User: Which surface does this 71-residue minibinder cover on its target, a Corynebacterium protein containing a bifunctional DNA primase/polymerase N-terminal domain?

Target: MRTCESCGDELTKPRRGPWPKTCGQRCRKRLSRARTTVGTNSNSPYPVAMRALPRWTRAAGKRPITITGAPASTTNPSTWTRFATVENDAHGIMLGDGLGCIDLDDCFTATGELTPLAARIVAKNPKAFIEVSQSGKGLHIFGLRPEGPGIRRGGLEVYSWGRFIRTTGDIYQHGGLEELNV

Starting binder: MTREEKEEKLVELQEKLEELLEEISNKRFSSKETRELIILLEEIYRYAGQPSNPKIIESLLDRLIKILEKN

Folding the sequences together gives this model.
Amino acid sequence: MRTCESCGDELTKPRRGPWPKTCGQRCRKRLSRARTTVGTNSNSPYPVAMRALPRWTRAAGKRPITITGAPASTTNPSTWTRFATVENDAHGIMLGDGLGCIDLDDCFTATGELTPLAARIVAKNPKAFIEVSQSGKGLHIFGLRPEGPGIRRGGLEVYSWGRFIRTTGDIYQHGGLEELNV
Amino acid sequence: MTREEKEEKLVELQEKLEELLEEISNKRFSSKETRELIILLEEIYRYAGQPSNPKIIESLLDRLIKILEKN
Repeated sequence: MRTCESCGDELTKPRRGPWPKTCGQRCRKRLSRARTTVGTNSNSPYPVAMRALPRWTRAAGKRPITITGAPASTTNPSTWTRFATVENDAHGIMLGDGLGCIDLDDCFTATGELTPLAARIVAKNPKAFIEVSQSGKGLHIFGLRPEGPGIRRGGLEVYSWGRFIRTTGDIYQHGGLEELNV
Repeated sequence: MTREEKEEKLVELQEKLEELLEEISNKRFSSKETRELIILLEEIYRYAGQPSNPKIIESLLDRLIKILEKN
């Protein structure tokens, strides 16, 4: 049984030749129109450049684990997998090879406003993808950063290798992977 | 290029991009290559969020293919 790529209805098996991709001209045109902007066919909140990299694992809380539940290593890529394999589980991404993260803790005041530190850092990264952390109290700003030692300064952490970030996809700011600005 | 020809070319390029993304997900890359992949993918999707010129997208995909051919 095969289904229309546009509407999902069951296709009729042709007498001869290959199966059609759509059930008719209307659905063929609808599908073509949906594809006129290259790369817009994903429901994931993460940037494509982030999802495309085979740097993902499942997460148990904030700990990286393999698909079988064994510990995953932040430095051994053989323990990592594709986003598609883990996209429906609690998951996260391994930093390195230019992929970095600004990890802001305790970003919100009692009234729900950004703290002065968080506001300053977010303003420095206006095109970056930003998600809310699992606790709901922090922000992850993903982007490009040369590998180097981590930074820790009162609620601000910056990492560019050897670290697992449990991701949420809870978008705080739409964006891509830009050069990080601290 | 007619509107219909442009639409058909963009569908073709989308399918090619999906194939390349699958290939990227199955390979390992050096640090330099990973940074180049991120930059190229971000550039491709910047153009994809607008009415796109197929020739620009095709050029970016050719650069992506070059990186993949080294691996």

Reply: Two binder helices cover a largely nonpolar patch formed by the target's Val38, Val48, Ala49, Ala52, Leu53, Leu144 and Leu177, bordered by Arg82, Asp97 and Glu178. All structures and outcomes here are model predictions, plausible but unmeasured. Each mutant is compared with the reference, the best design so far.

User: What does changing the binder's glutamate 42 to tyrosine do?

Reply: Glu42, in helix 2, touches the target's Ala49, Gly176 and Leu177, hydrogen-bonds to the Leu177 backbone, and sits near the like-charged Glu178. Predicted binding is greatly reduced. Tyrosine contacts Gly176 and hydrogen-bonds to Glu178 but loses Ala49 and Leu177, suggesting that the ring fits poorly.

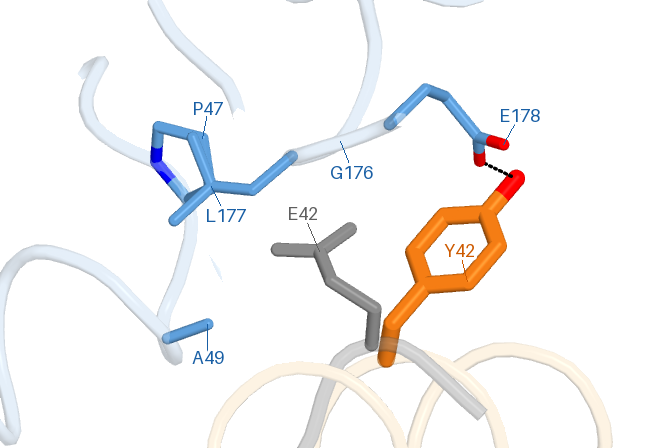
Glutamate 42 to tyrosine near Leu177 and Glu178, with the old side chain gray, the new orange and target residues blue. Only one of the repeated predictions is pictured each time, with dashes for its possible hydrogen bonds; only those that persist from model to model count as bonds in the text.

User: And leucine 10 to isoleucine?

Reply: Leu10, in helix 1, rests against the target's Val38. Predicted binding is essentially unchanged. Isoleucine lets go of Val38, so that contact seems dispensable.

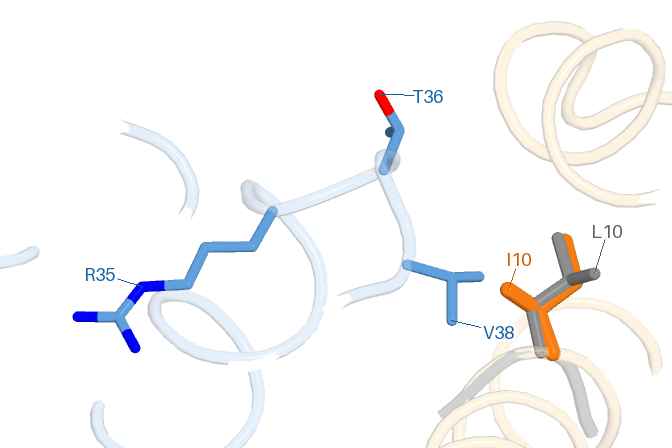
Leucine 10 to isoleucine near the target's Val38.

User: What about leucine 21 to phenylalanine with arginine 35 to methionine?

Reply: Leu21, in helix 1, meets the target's Val48; Arg35, in helix 2, touches its Leu144 and pairs with Glu179. The predicted effect is negative. Phenylalanine reaches Val48, Arg51 and Ala52, while methionine touches only Gly98. Either added bulk or the lost salt bridge could be responsible.

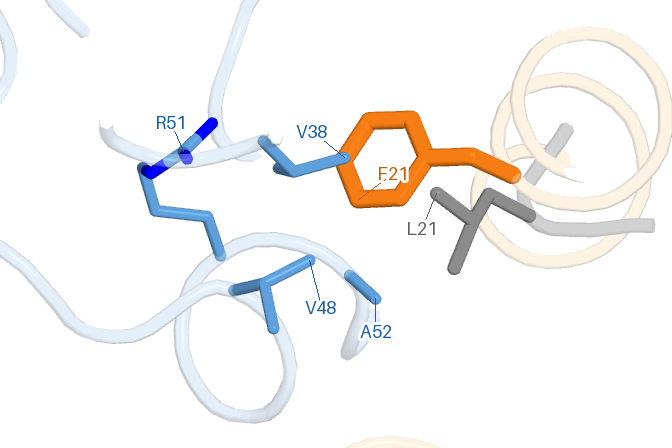
Leucine 21 to phenylalanine beside the target's Val48, Arg51 and Ala52.

User: Leucine 17 to glutamate, plus isoleucine 57 to valine?

Reply: Leu17, in helix 1, grazes the target's Val38 and Gly39; Ile57, in helix 3, has no lasting target contact. This mutant is expected to be a weaker binder. Neither new residue engages the target, and the binder shifts, losing Glu42's backbone hydrogen bond. Charge beside a nonpolar surface may hurt, though the replacements cannot be separated.

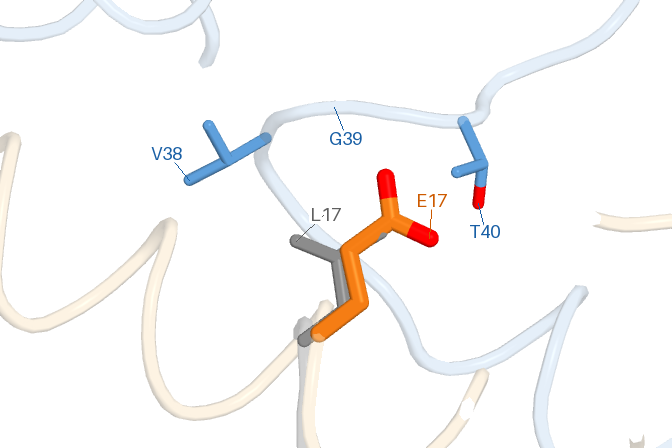
Leucine 17 to glutamate near the target's Val38 and Gly39.

User: How does arginine 28 to glutamine fare?

Reply: Arg28, in a binder loop, lies against the target's Pro77 and hydrogen-bonds to its backbone. The replacement is predicted to be harmless. Glutamine only brushes Pro54 and Pro77, so the bond probably contributes little.

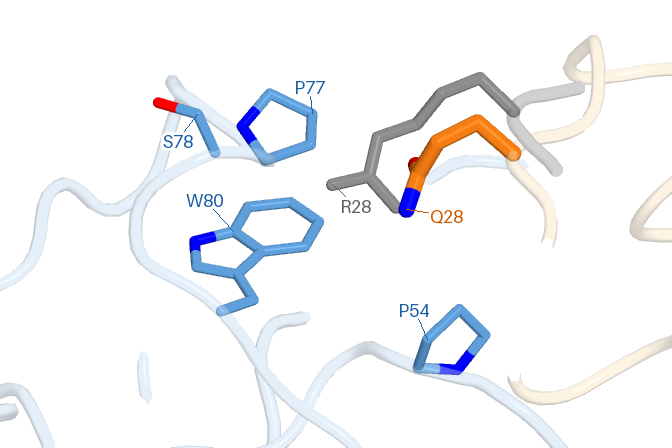
Arginine 28 to glutamine near the target's Pro54 and Pro77.

User: And glutamate 42 to alanine?

Reply: Glu42 still contacts the target's Ala49, Gly176 and Leu177, with its backbone hydrogen bond and Glu178 nearby. Predicted binding is improved, and this becomes the reference. Alanine nestles against Leu177, and the binder resettles, bringing its Arg35 onto the target's Asp97. Removing charge repulsion may help, but tyrosine removes it too, so small size probably matters.

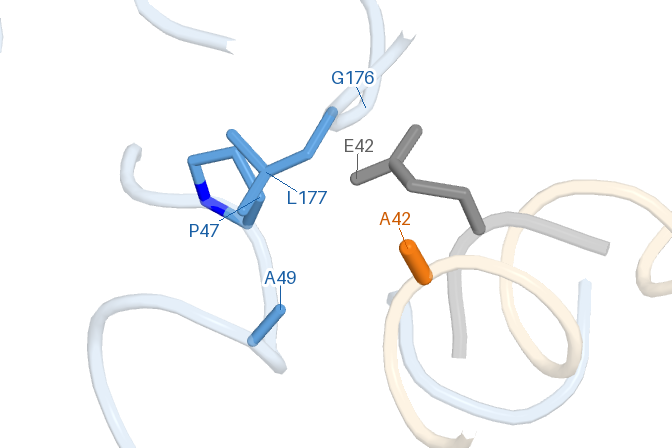
Glutamate 42 to alanine beside the target's Ala49 and Leu177.

User: Glutamate 22 to glutamine with glutamine 50 to asparagine?

Reply: Glu22, in helix 1, forms a salt bridge with the target's Arg82, and the loop residue Gln50 skims its Thr37. The mutant scores level with the reference. Both contacts disappear, suggesting that neither is essential.

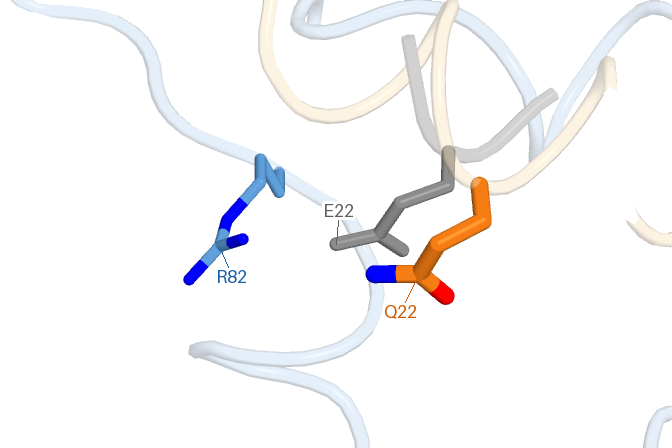
Glutamate 22 to glutamine near the target's Arg82.

User: What about serine 31 to tyrosine and alanine 48 to isoleucine?

Reply: At opposite ends of helix 2, Ser31 hydrogen-bonds to the target's Asp97 and Ala48 touches its Val38. The predicted effect is strongly negative. Tyrosine lies against Asp97, Gly98 and Pro146 without that bond, and isoleucine grazes the target's Arg30. The binder moves, losing its Leu21 contact with Val48. Either larger side chain might displace it.

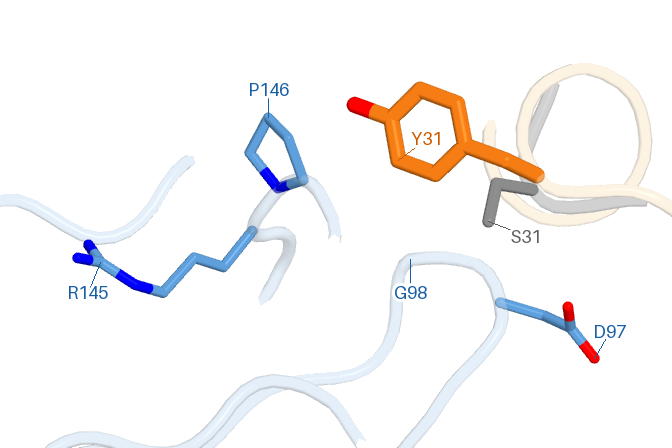
Serine 31 to tyrosine near the target's Asp97 and Pro146, with the old binder overlaid on the new pose.

User: And leucine 17 to lysine?

Reply: Leu17 has only light contact with the target's Val38 and Gly39. The mutant scores far below the reference. Lysine finds no stable partner, and the binder shifts, pulling its Leu41 off the target's Val48. Together with the glutamate mutant, this suggests that position 17 needs a nonpolar side chain, perhaps to support the binder's own fold.

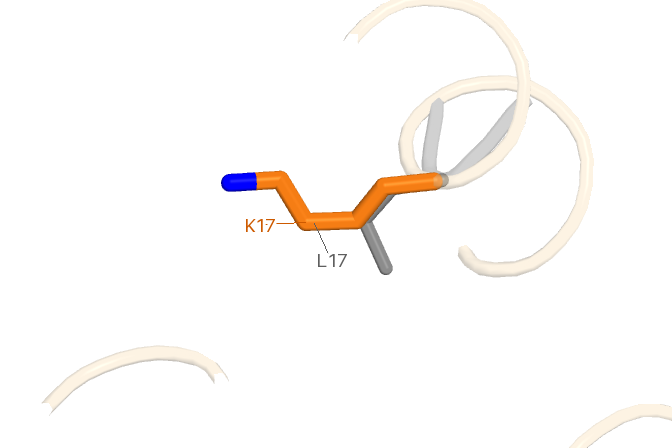
Leucine 17 to lysine, with the old binder overlaid on the new pose and no target residue close enough to draw.

User: Tyrosine 45 to glutamate?

Reply: In the reference, helix 2's Tyr45 touches the target's Thr40, Gly175 and Gly176. The replacement is predicted to be helpful and joins Ala42 in the reference. Glutamate lies along the target's Pro47 and Val48 and hydrogen-bonds to the Val48 backbone. An exposed amide at the start of a helix suits a carboxylate, which may explain the gain.

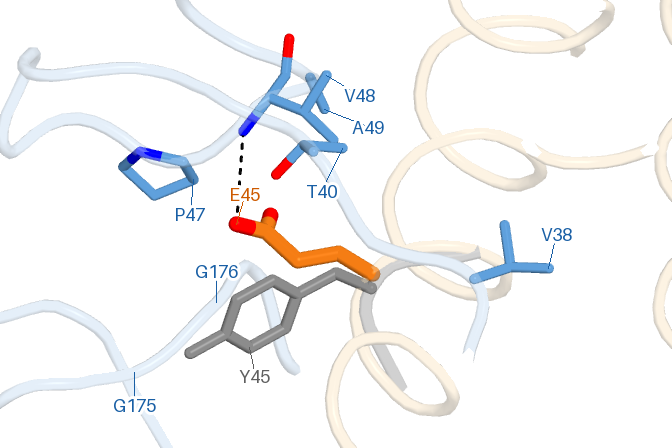
Tyrosine 45 to glutamate beside the target's Pro47 and Val48.

User: Leucine 21 to alanine with alanine 48 to isoleucine?

Reply: Leu21 contacts the target's Val48, and Ala48 now touches its Gly39. This mutant is expected to be a stronger binder, so both replacements enter the reference. Ala21 meets the target's Ala52, while Ile48 makes no lasting contact. The binder shifts: its Leu17 reaches Val48, Glu18 pairs with Arg51, and Ser25 forms a backbone-to-backbone hydrogen bond with Ala52. A smaller residue 21 may let helix 1 approach more closely, but neither replacement is tested alone.

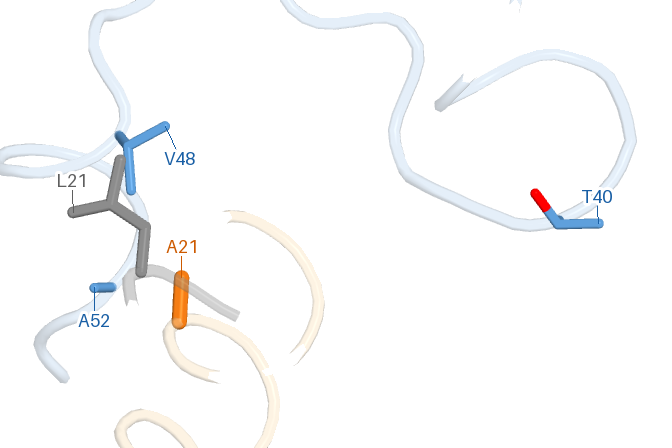
Leucine 21 to alanine beside the target's Val48 and Ala52.

User: Glutamate 4 to glutamine plus leucine 10 to phenylalanine?

Reply: These helix 1 residues have no persistent target contacts in the reference. The predicted effect is neutral. The pose moves, but neither new side chain engages, probably because this end lies outside the interface.

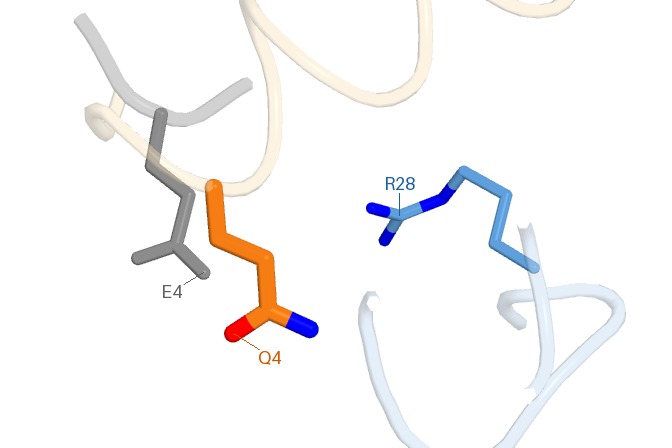
Glutamate 4 to glutamine near the target's Arg28, with the old binder overlaid on the new pose.

User: What about glycine 49 to glutamine?

Reply: Gly49 ends helix 2 without a regular target contact. Predicted binding stays about the same. In a shifted pose, glutamine brushes the target's Gly175 and Gly176, apparently too lightly to matter.

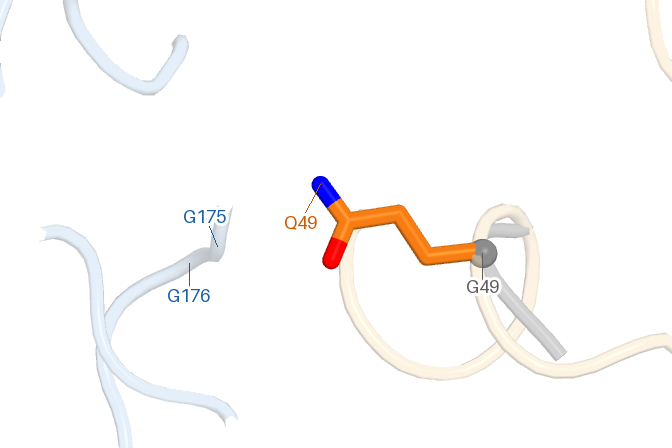
Glycine 49 to glutamine near the target's Gly175 and Gly176, with the old binder overlaid on the new pose.

User: Glutamate 8 to aspartate?

Reply: Glu8, in helix 1, has no stable target partner. The replacement is predicted to be harmless. Despite a shift in pose, aspartate finds none either, so length seems unimportant here.

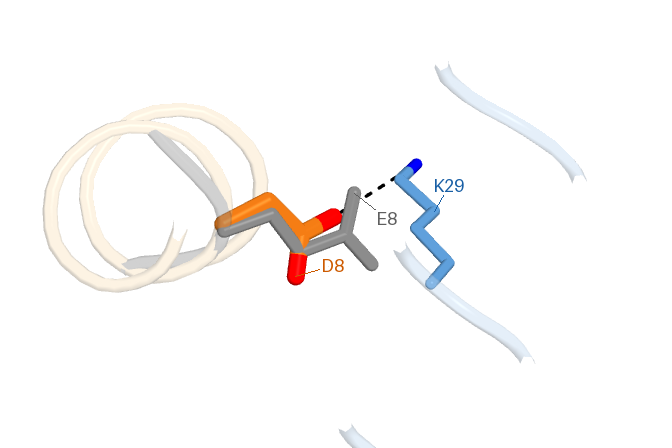
Glutamate 8 to aspartate near the target's Lys29, with the old binder overlaid on the new pose.

User: And leucine 10 to methionine?

Reply: Leu10 remains out of regular contact with the target. The mutant scores about even with the reference. Methionine also stays unengaged, consistent with a tolerant position.

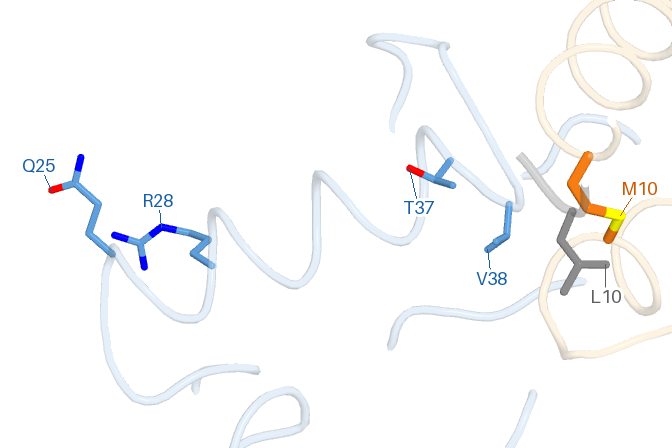
Leucine 10 to methionine near the target's Thr37 and Val38.

User: Which design is best overall, and what does this target want?

Reply: The best combines leucine 21 to alanine, glutamate 42 to alanine, tyrosine 45 to glutamate and alanine 48 to isoleucine. It is expected to be a much stronger binder than the starting design, with a confidently modelled interface.

Final binder: MTREEKEEKLVELQEKLEELAEEISNKRFSSKETRELIILLAEIERYIGQPSNPKIIESLLDRLIKILEKN

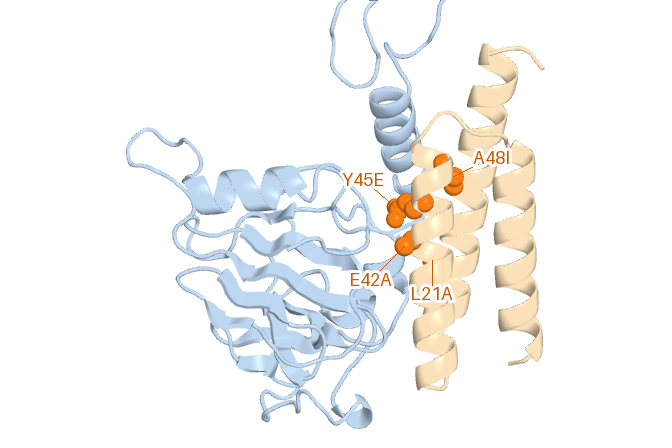
The final complex, with the target pale blue, the binder pale orange and changed side chains as orange spheres.

The predictions favor a nonpolar center: binder Leu17 on the target's Val48, Ile24 on Ala52, Leu41 on Ala49, and Ile38 among Leu53, Leu99, Leu144 and Leu177. They favor a small residue at binder position 42, against Leu177, and probably at 21, against Ala52.

Around that center, the favored design has matched polar partners. Binder Glu45 bonds to the target's Val48 backbone, Ser31 and Arg35 engage Asp97, Glu18 pairs with Arg51, and Arg46 with Glu178. Only Glu45 among these is supported by a single replacement.

Binder positions 4, 8, 10, 22, 28, 49 and 50 appear tolerant. The predictions argue against charge at 17 and a bulky ring at 42, and less certainly against rings at 21 or 31 and losing Arg35.